# Reading a minibinder interface on an Xcc1710-like domain

The surface this binder covers on its target, an Xcc1710-like domain-containing protein from Pseudomonadota, has three parts: a loop with exposed hydrophobic side chains, the edge of a strand, and a helix mixing greasy and charged residues. An 83-residue minibinder lays two helices across them. All structures and binding effects described here come from computation, not from experiment.

Target sequence: MKLHQDSNSALNTITSYGDGFVAINLERHESSVIVMPQMPVTAWPVSSFEALAPEHFEMLVEAAPEVVIFGSGARLRFPHPRLTAQLARHRIGVETMDFGAACRTYNILMSEGRRVAAALLIEI

Starting binder sequence: DEEVERFARIAREWGRDLFRNVREQVRIIREKLREIADDDDDDDDDGLSEDDAEFIREVVANLLRMIARFLEWVARRLAELAQ

Backbone model:
Amino acid sequence: MKLHQDSNSALNTITSYGDGFVAINLERHESSVIVMPQMPVTAWPVSSFEALAPEHFEMLVEAAPEVVIFGSGARLRFPHPRLTAQLARHRIGVETMDFGAACRTYNILMSEGRRVAAALLIEI
Amino acid sequence: DEEVERFARIAREWGRDLFRNVREQVRIIREKLREIADDDDDDDDDGLSEDDAEFIREVVANLLRMIARFLEWVARRLAELAQ
């Protein structure tokens, strides 16, 4: 699906997404990624929901986003609370939604100037 | 004007996504609660495990955070448009 986005090309913008991919500033990614507006796109080293471990969320603590948008893939699935416990300890909220909603919500928050991180699960 | 149109478009798009996700999350909570109620008829000591309670709390918290963020944005934008 292509997204209608504003013209702020200085920030990481999700420009399209589909089955098994997300494009950020027109660059296609076919594995899981962490996206933040003003940081390089980061590979997220997890390829299935069942492989999620605490370290996959803990790696976001240093960046200290105001919120983490977790895209759980093709359907809505909730990470067990122990997986996100370190984010909670640092008062970083996690909002879990499906992949498409995560992409759209990230772009809205990014365009509103918020310190958002999208953790987008792409299952292989 | 352009700012009102932008607000309306984003509110509609974000609100539609939010409504769909809220409905799905409520369904998930209802299904978990029914599962717990069915287990409560077993000969175990209680029907609500610590894991079940934690799961429900996390889904409810997720739902509330999503709603709160959207409403905060709506309120802020309406205040800005009124100026």

The target's loop presents L76, F78 and H80, with P81 just beyond. Its strand runs through V94, E95, T96 and M97, and its helix carries R104, I108, L109 and E112. Each candidate makes one or two substitutions in the parent sequence, the best design so far, and is compared with it. Substituted positions always belong to the binder.

## The first helix and the target surface beneath it

The first candidate changes W to R at position 14 and is predicted to bind worse. In the binder's first helix, the tryptophan rests on target I108 and L109, whereas arginine keeps only I108. Binder W73 also stops packing against target E112. A flexible, charged side chain may cover this hydrophobic patch less well than a broad ring.

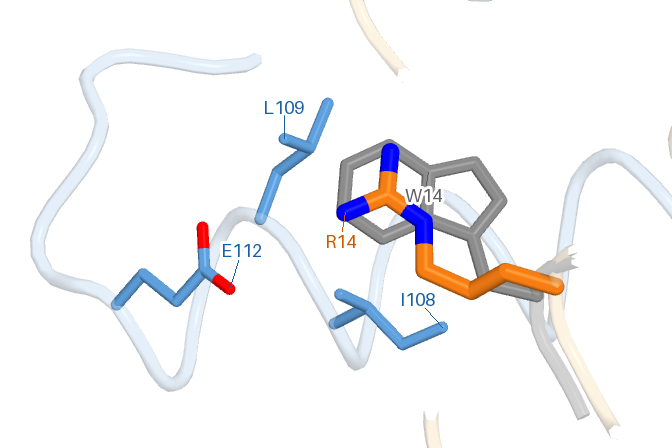
W to R at position 14 beside target I108, L109 and E112, with the old side chain gray, the new one orange and target residues blue. In every panel, a dashed line is a polar contact in that particular model; only those that persist from model to model count as bonds in the text.

Pairing N to F at position 21 with D to P at position 51 is expected to reduce affinity sharply. The phenylalanine packs against target L76, T96 and M97, an area the asparagine only grazes, so added contact does not guarantee a gain. Position 51 loses its faint touch on target H80. The ring may crowd the interface, or proline may disturb the second helix, but the effects cannot be separated.

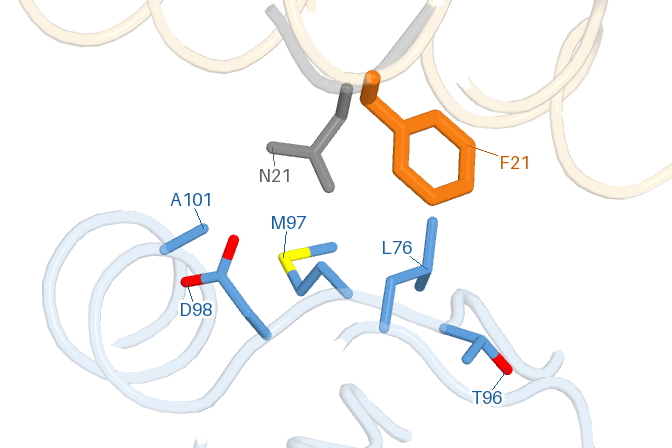
N to F at position 21, with target L76, T96, M97, D98 and A101.

With E to Q at position 13 and I to V at position 36, the binder is predicted to bind better, and this becomes the parent sequence. The glutamate has no lasting target contact, but glutamine lies against target R104. Binder D51 also settles onto target H80. Position 36 stays off the interface, which makes the glutamine the more visible explanation, though neither substitution is tested alone.

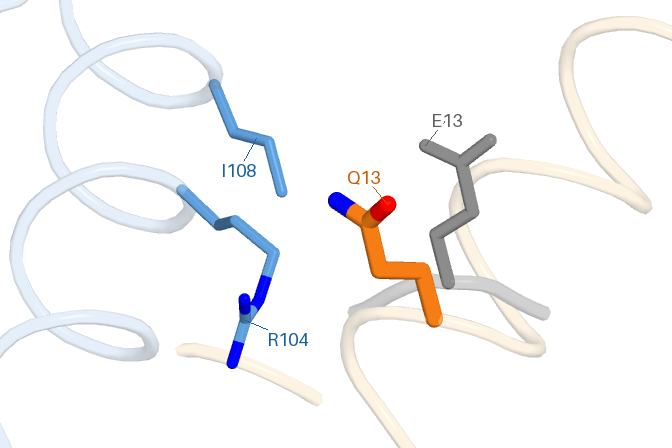
E to Q at position 13, with target R104 and I108.

## The target's loop and its neighbours

The next candidate combines I to K at position 28 with R to Y at position 69, and is expected to be a weaker binder. Lysine keeps target L76 and hydrogen-bonds to its backbone, but gives up the isoleucine's packing on target F78. In the second helix, tyrosine touches target L109 and R114 while losing the arginine's contact with target V67 and salt bridge to target E95. Either loss could outweigh the new bonds, which include one from binder W14 to target T105.

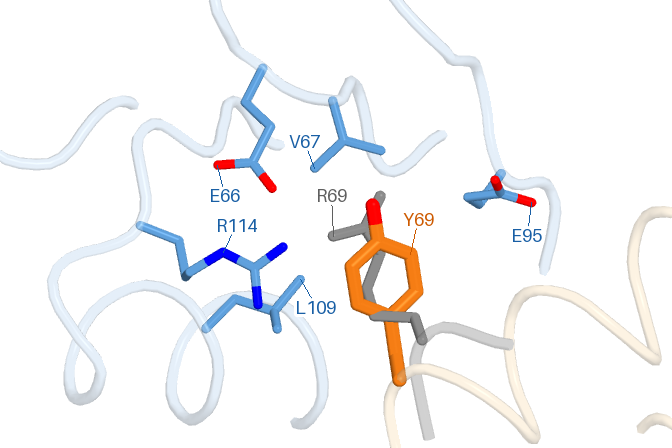
R to Y at position 69, with target E66, V67, E95, L109 and R114.

Changing F to Y at position 55 and R to M at position 76 leaves predicted affinity about the same, so the parent sequence stays. Both rings sit on target F78 and H80. Methionine drops the arginine's salt bridge to target E112, but also removes a positive charge near target R114, and these effects may cancel.

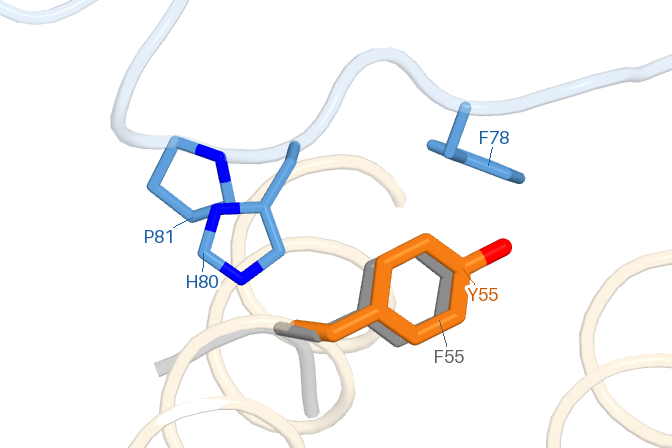
F to Y at position 55, with target F78, H80 and P81.

Q to P at position 25, together with M to L at position 66, is expected to make little difference to binding. Proline touches target L76 as well as the F78 that glutamine contacts, and binder N21 gains a hydrogen bond to the backbone of target D98. Leucine, however, hardly reaches target E95 and M97, on which the methionine packs. Proline's usual cost within a helix may also offset any gain.

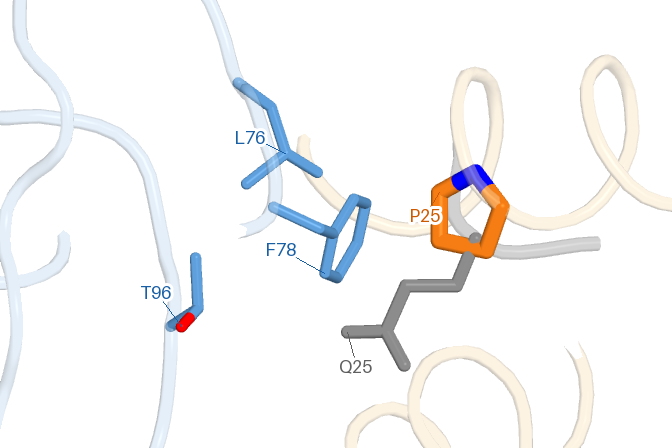
Q to P at position 25, with target L76, F78 and T96.

## Along the first helix

W to R at position 14, now made in the parent sequence carrying Q13 and V36, is predicted to bind much more weakly. Both side chains touch target I108, so the contacts do not explain the size of the drop.

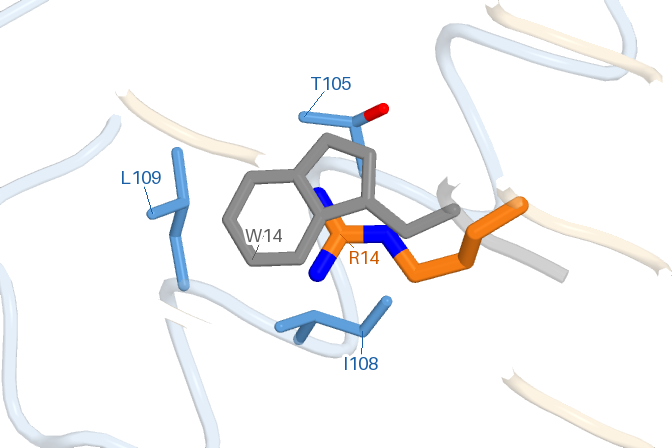
W to R at position 14, with target T105, I108 and L109.

A lone substitution, N to V at position 21, is predicted to bind about as well as the parent sequence and is not kept. Valine packs on target M97 just as asparagine does. In this background, the site seems to accept a small side chain, polar or not.

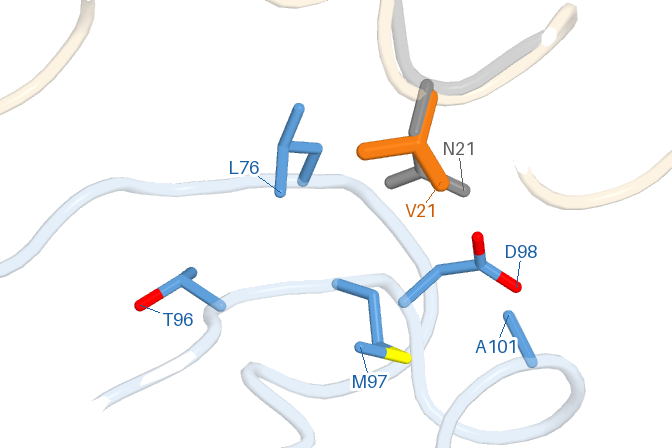
N to V at position 21, with target L76, T96, M97, D98 and A101.

D to I at position 17 plus R to Y at position 77 gives what is expected to be a far weaker binder. The aspartate lies on target A101 and pairs with target R104, while isoleucine only brushes target M97 and A101. Tyrosine loses the arginine's salt bridge to target E112. The bridge between binder R20 and target D98 also disappears, as does Q13's packing on target R104. The pair appears to unravel the charge pairing along the target's helix.

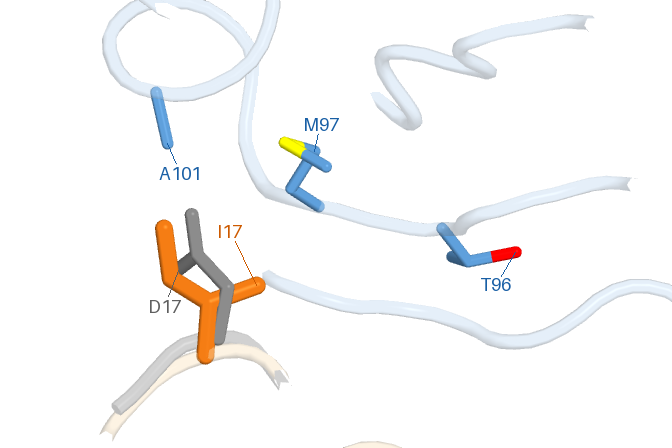
D to I at position 17, with the old binder laid onto the new pose beside target T96, M97 and A101.

## The second helix and the strand edge

Predicted affinity holds roughly steady with E to I at position 58 and N to D at position 62, and the parent sequence is retained. Isoleucine adds target F78 to the glutamate's contact with target P81. Aspartate preserves the asparagine's hydrogen bond to the backbone of target T96 and adds one to its side chain. A strand edge exposes backbone groups that need partners, and either short polar residue can serve.

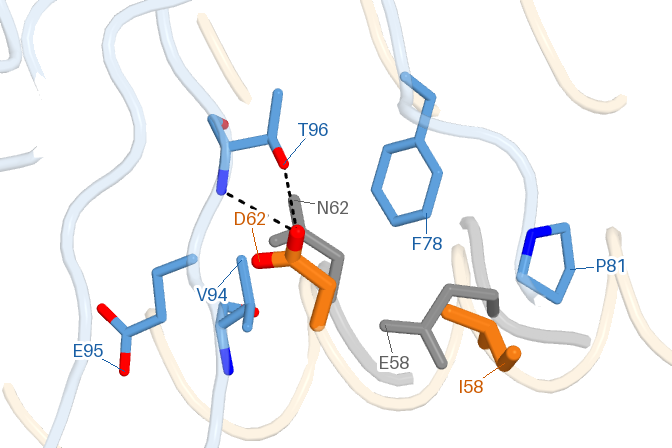
N to D at position 62 and E to I at position 58, with target F78, P81, V94, E95 and T96.

R to E at position 69 and R to Q at position 76 are together expected to reduce affinity. Glutamate gains a salt bridge to target R114, but leaves target V67 and puts a negative charge beside target E95, the arginine's former partner. Glutamine loses the bridge to target E112. Because methionine at 76 is tolerated in an earlier pair, position 69 is the likelier cause.

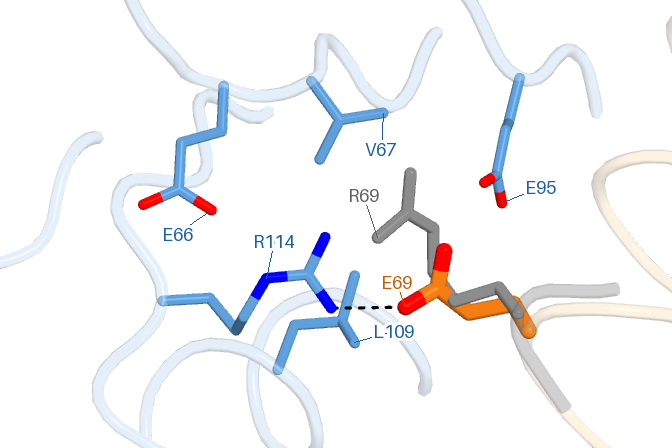
R to E at position 69, with target E66, V67, E95, L109 and R114.

A candidate with N to L at position 62 and E to T at position 72 is predicted to bind far worse. Leucine cannot hydrogen-bond through its side chain, and it merely skims target V94 where asparagine engages target F78, E95 and T96. Binder R65 also loses its bond to the backbone of target V94. Position 72 gives up only a faint contact with target R114, so the unpartnered strand edge is the more plausible explanation.

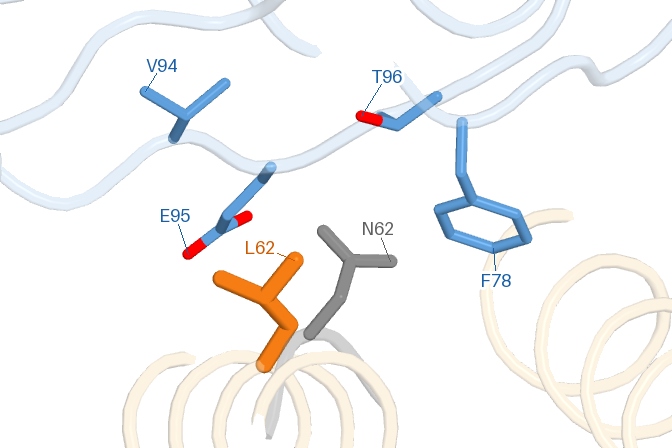
N to L at position 62, with target F78, V94, E95 and T96.

## Around F78 and M97 of the target

Q to L at position 25 is expected to enhance affinity, and it is carried forward in a new parent sequence. Leucine spans target L76 and F78, whereas the parent's glutamine packs only on F78. Binder N21 gains contact with target L76 and a bond to the backbone of target D98, though binder I28 leaves L76. The proline candidate shows similar contacts without a predicted gain, so leucine's advantage may lie in being both hydrophobic and well suited to a helix.

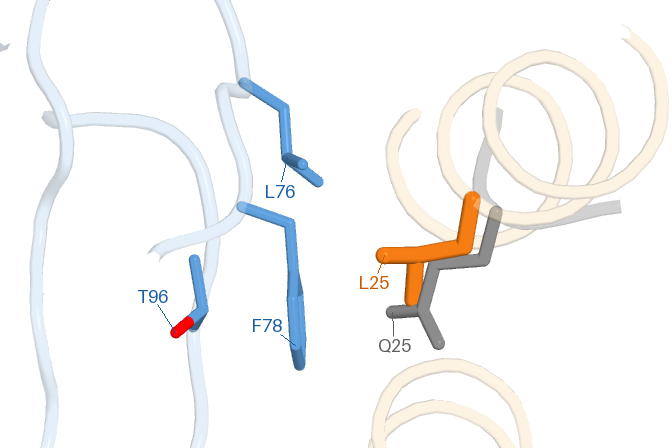
Q to L at position 25, with target L76, F78 and T96.

V to A at position 59 with M to L at position 66 is predicted to bind much like this parent sequence, which stays. Alanine still reaches target F78, while leucine loosens the methionine's contact with target M97. Binder R65 trades its backbone bond to target V94 for a salt bridge to target E95, so rearrangement may absorb the losses.

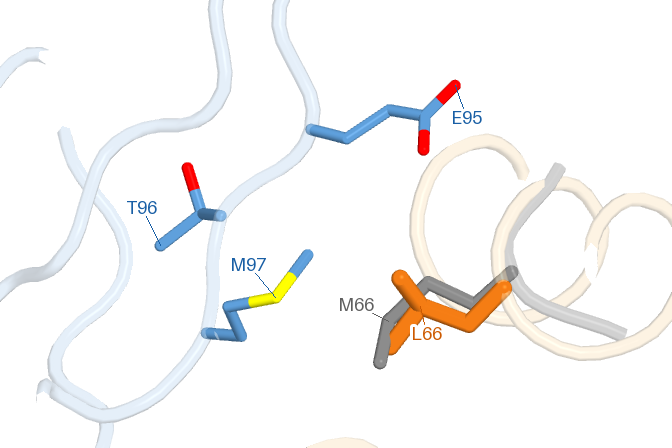
M to L at position 66, with target E95, T96 and M97.

## The interface margins

Combining W to R at position 14 with L to M at position 48 brings no clear change in predicted affinity, and neither is kept. Arginine again touches target I108, as tryptophan does, and position 48 lies in a binder loop with no stable target contact. The contacts do not show why arginine is tolerated here. Its cost evidently depends on the surrounding sequence, which now includes L25 and M48.

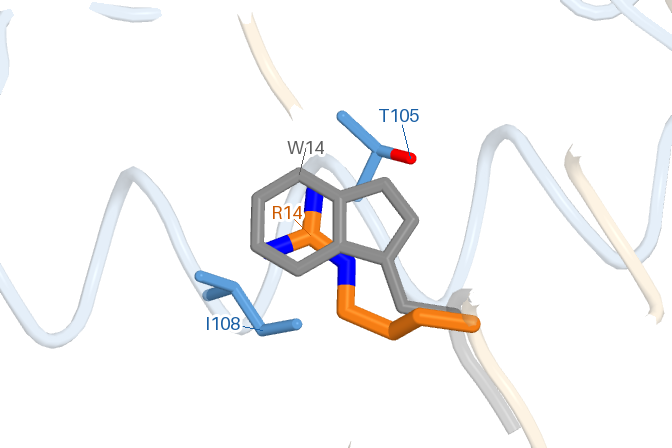
W to R at position 14, with target T105 and I108.

V to A at position 59, this time with A to R at position 68, is expected to be a comparable binder and does not replace the parent sequence. Alanine keeps the valine's contact with target F78, and neither residue at 68 engages the target. Valine's extra bulk seems dispensable.

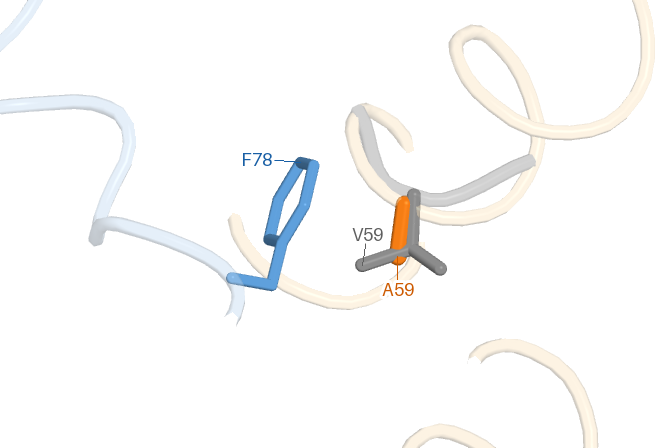
V to A at position 59, with target F78.

L to M at position 48 and R to L at position 57 leave the expected affinity essentially unchanged, and are not adopted. Neither position holds a target contact before or after, which fits the neutral result.

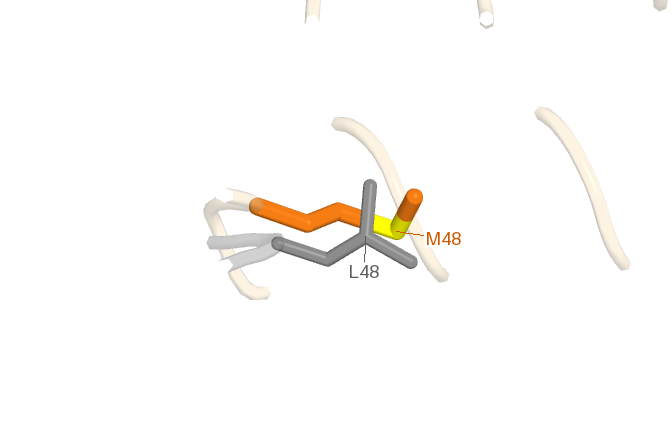
L to M at position 48, with no target residue close enough to be drawn.

## What this target wants from a binder

The best design carries E to Q at position 13, I to V at position 36 and Q to L at position 25. It is predicted to bind more tightly than the starting binder, with a confidently modelled interface.

Final binder sequence: DEEVERFARIARQWGRDLFRNVRELVRIIREKLREVADDDDDDDDDGLSEDDAEFIREVVANLLRMIARFLEWVARRLAELAQ

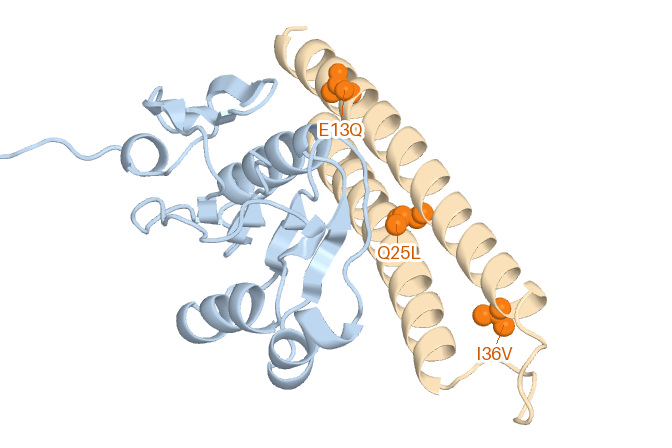
The final complex, with the target pale blue, the binder pale orange and side chains that differ from the start as orange spheres.

The predictions favor hydrophobic cover over target L76 and F78. Leucine at binder position 25 is the one gain traced to a single substitution, supported by an aromatic ring at 55 and a small nonpolar residue at 59. Over target I108, tryptophan at 14 is the safer choice, since arginine fares worse in two of three backgrounds.

The polar preferences rest on paired substitutions and are less certain. The predictions favor asparagine or aspartate at binder position 62 for the backbone of target T96, arginine at 69 for target E95, and aspartate at 17 with glutamine at 13 for target R104. A compact residue suits position 21.

They weigh against hydrophobic replacements at 17 and 62, a negative charge at 69, and removing the salt bridges at 17 and 77 together. A large ring at 21 combined with proline at 51 is also best avoided. Additional contacts are not enough to improve predicted binding, especially when they come at the expense of existing polar partners.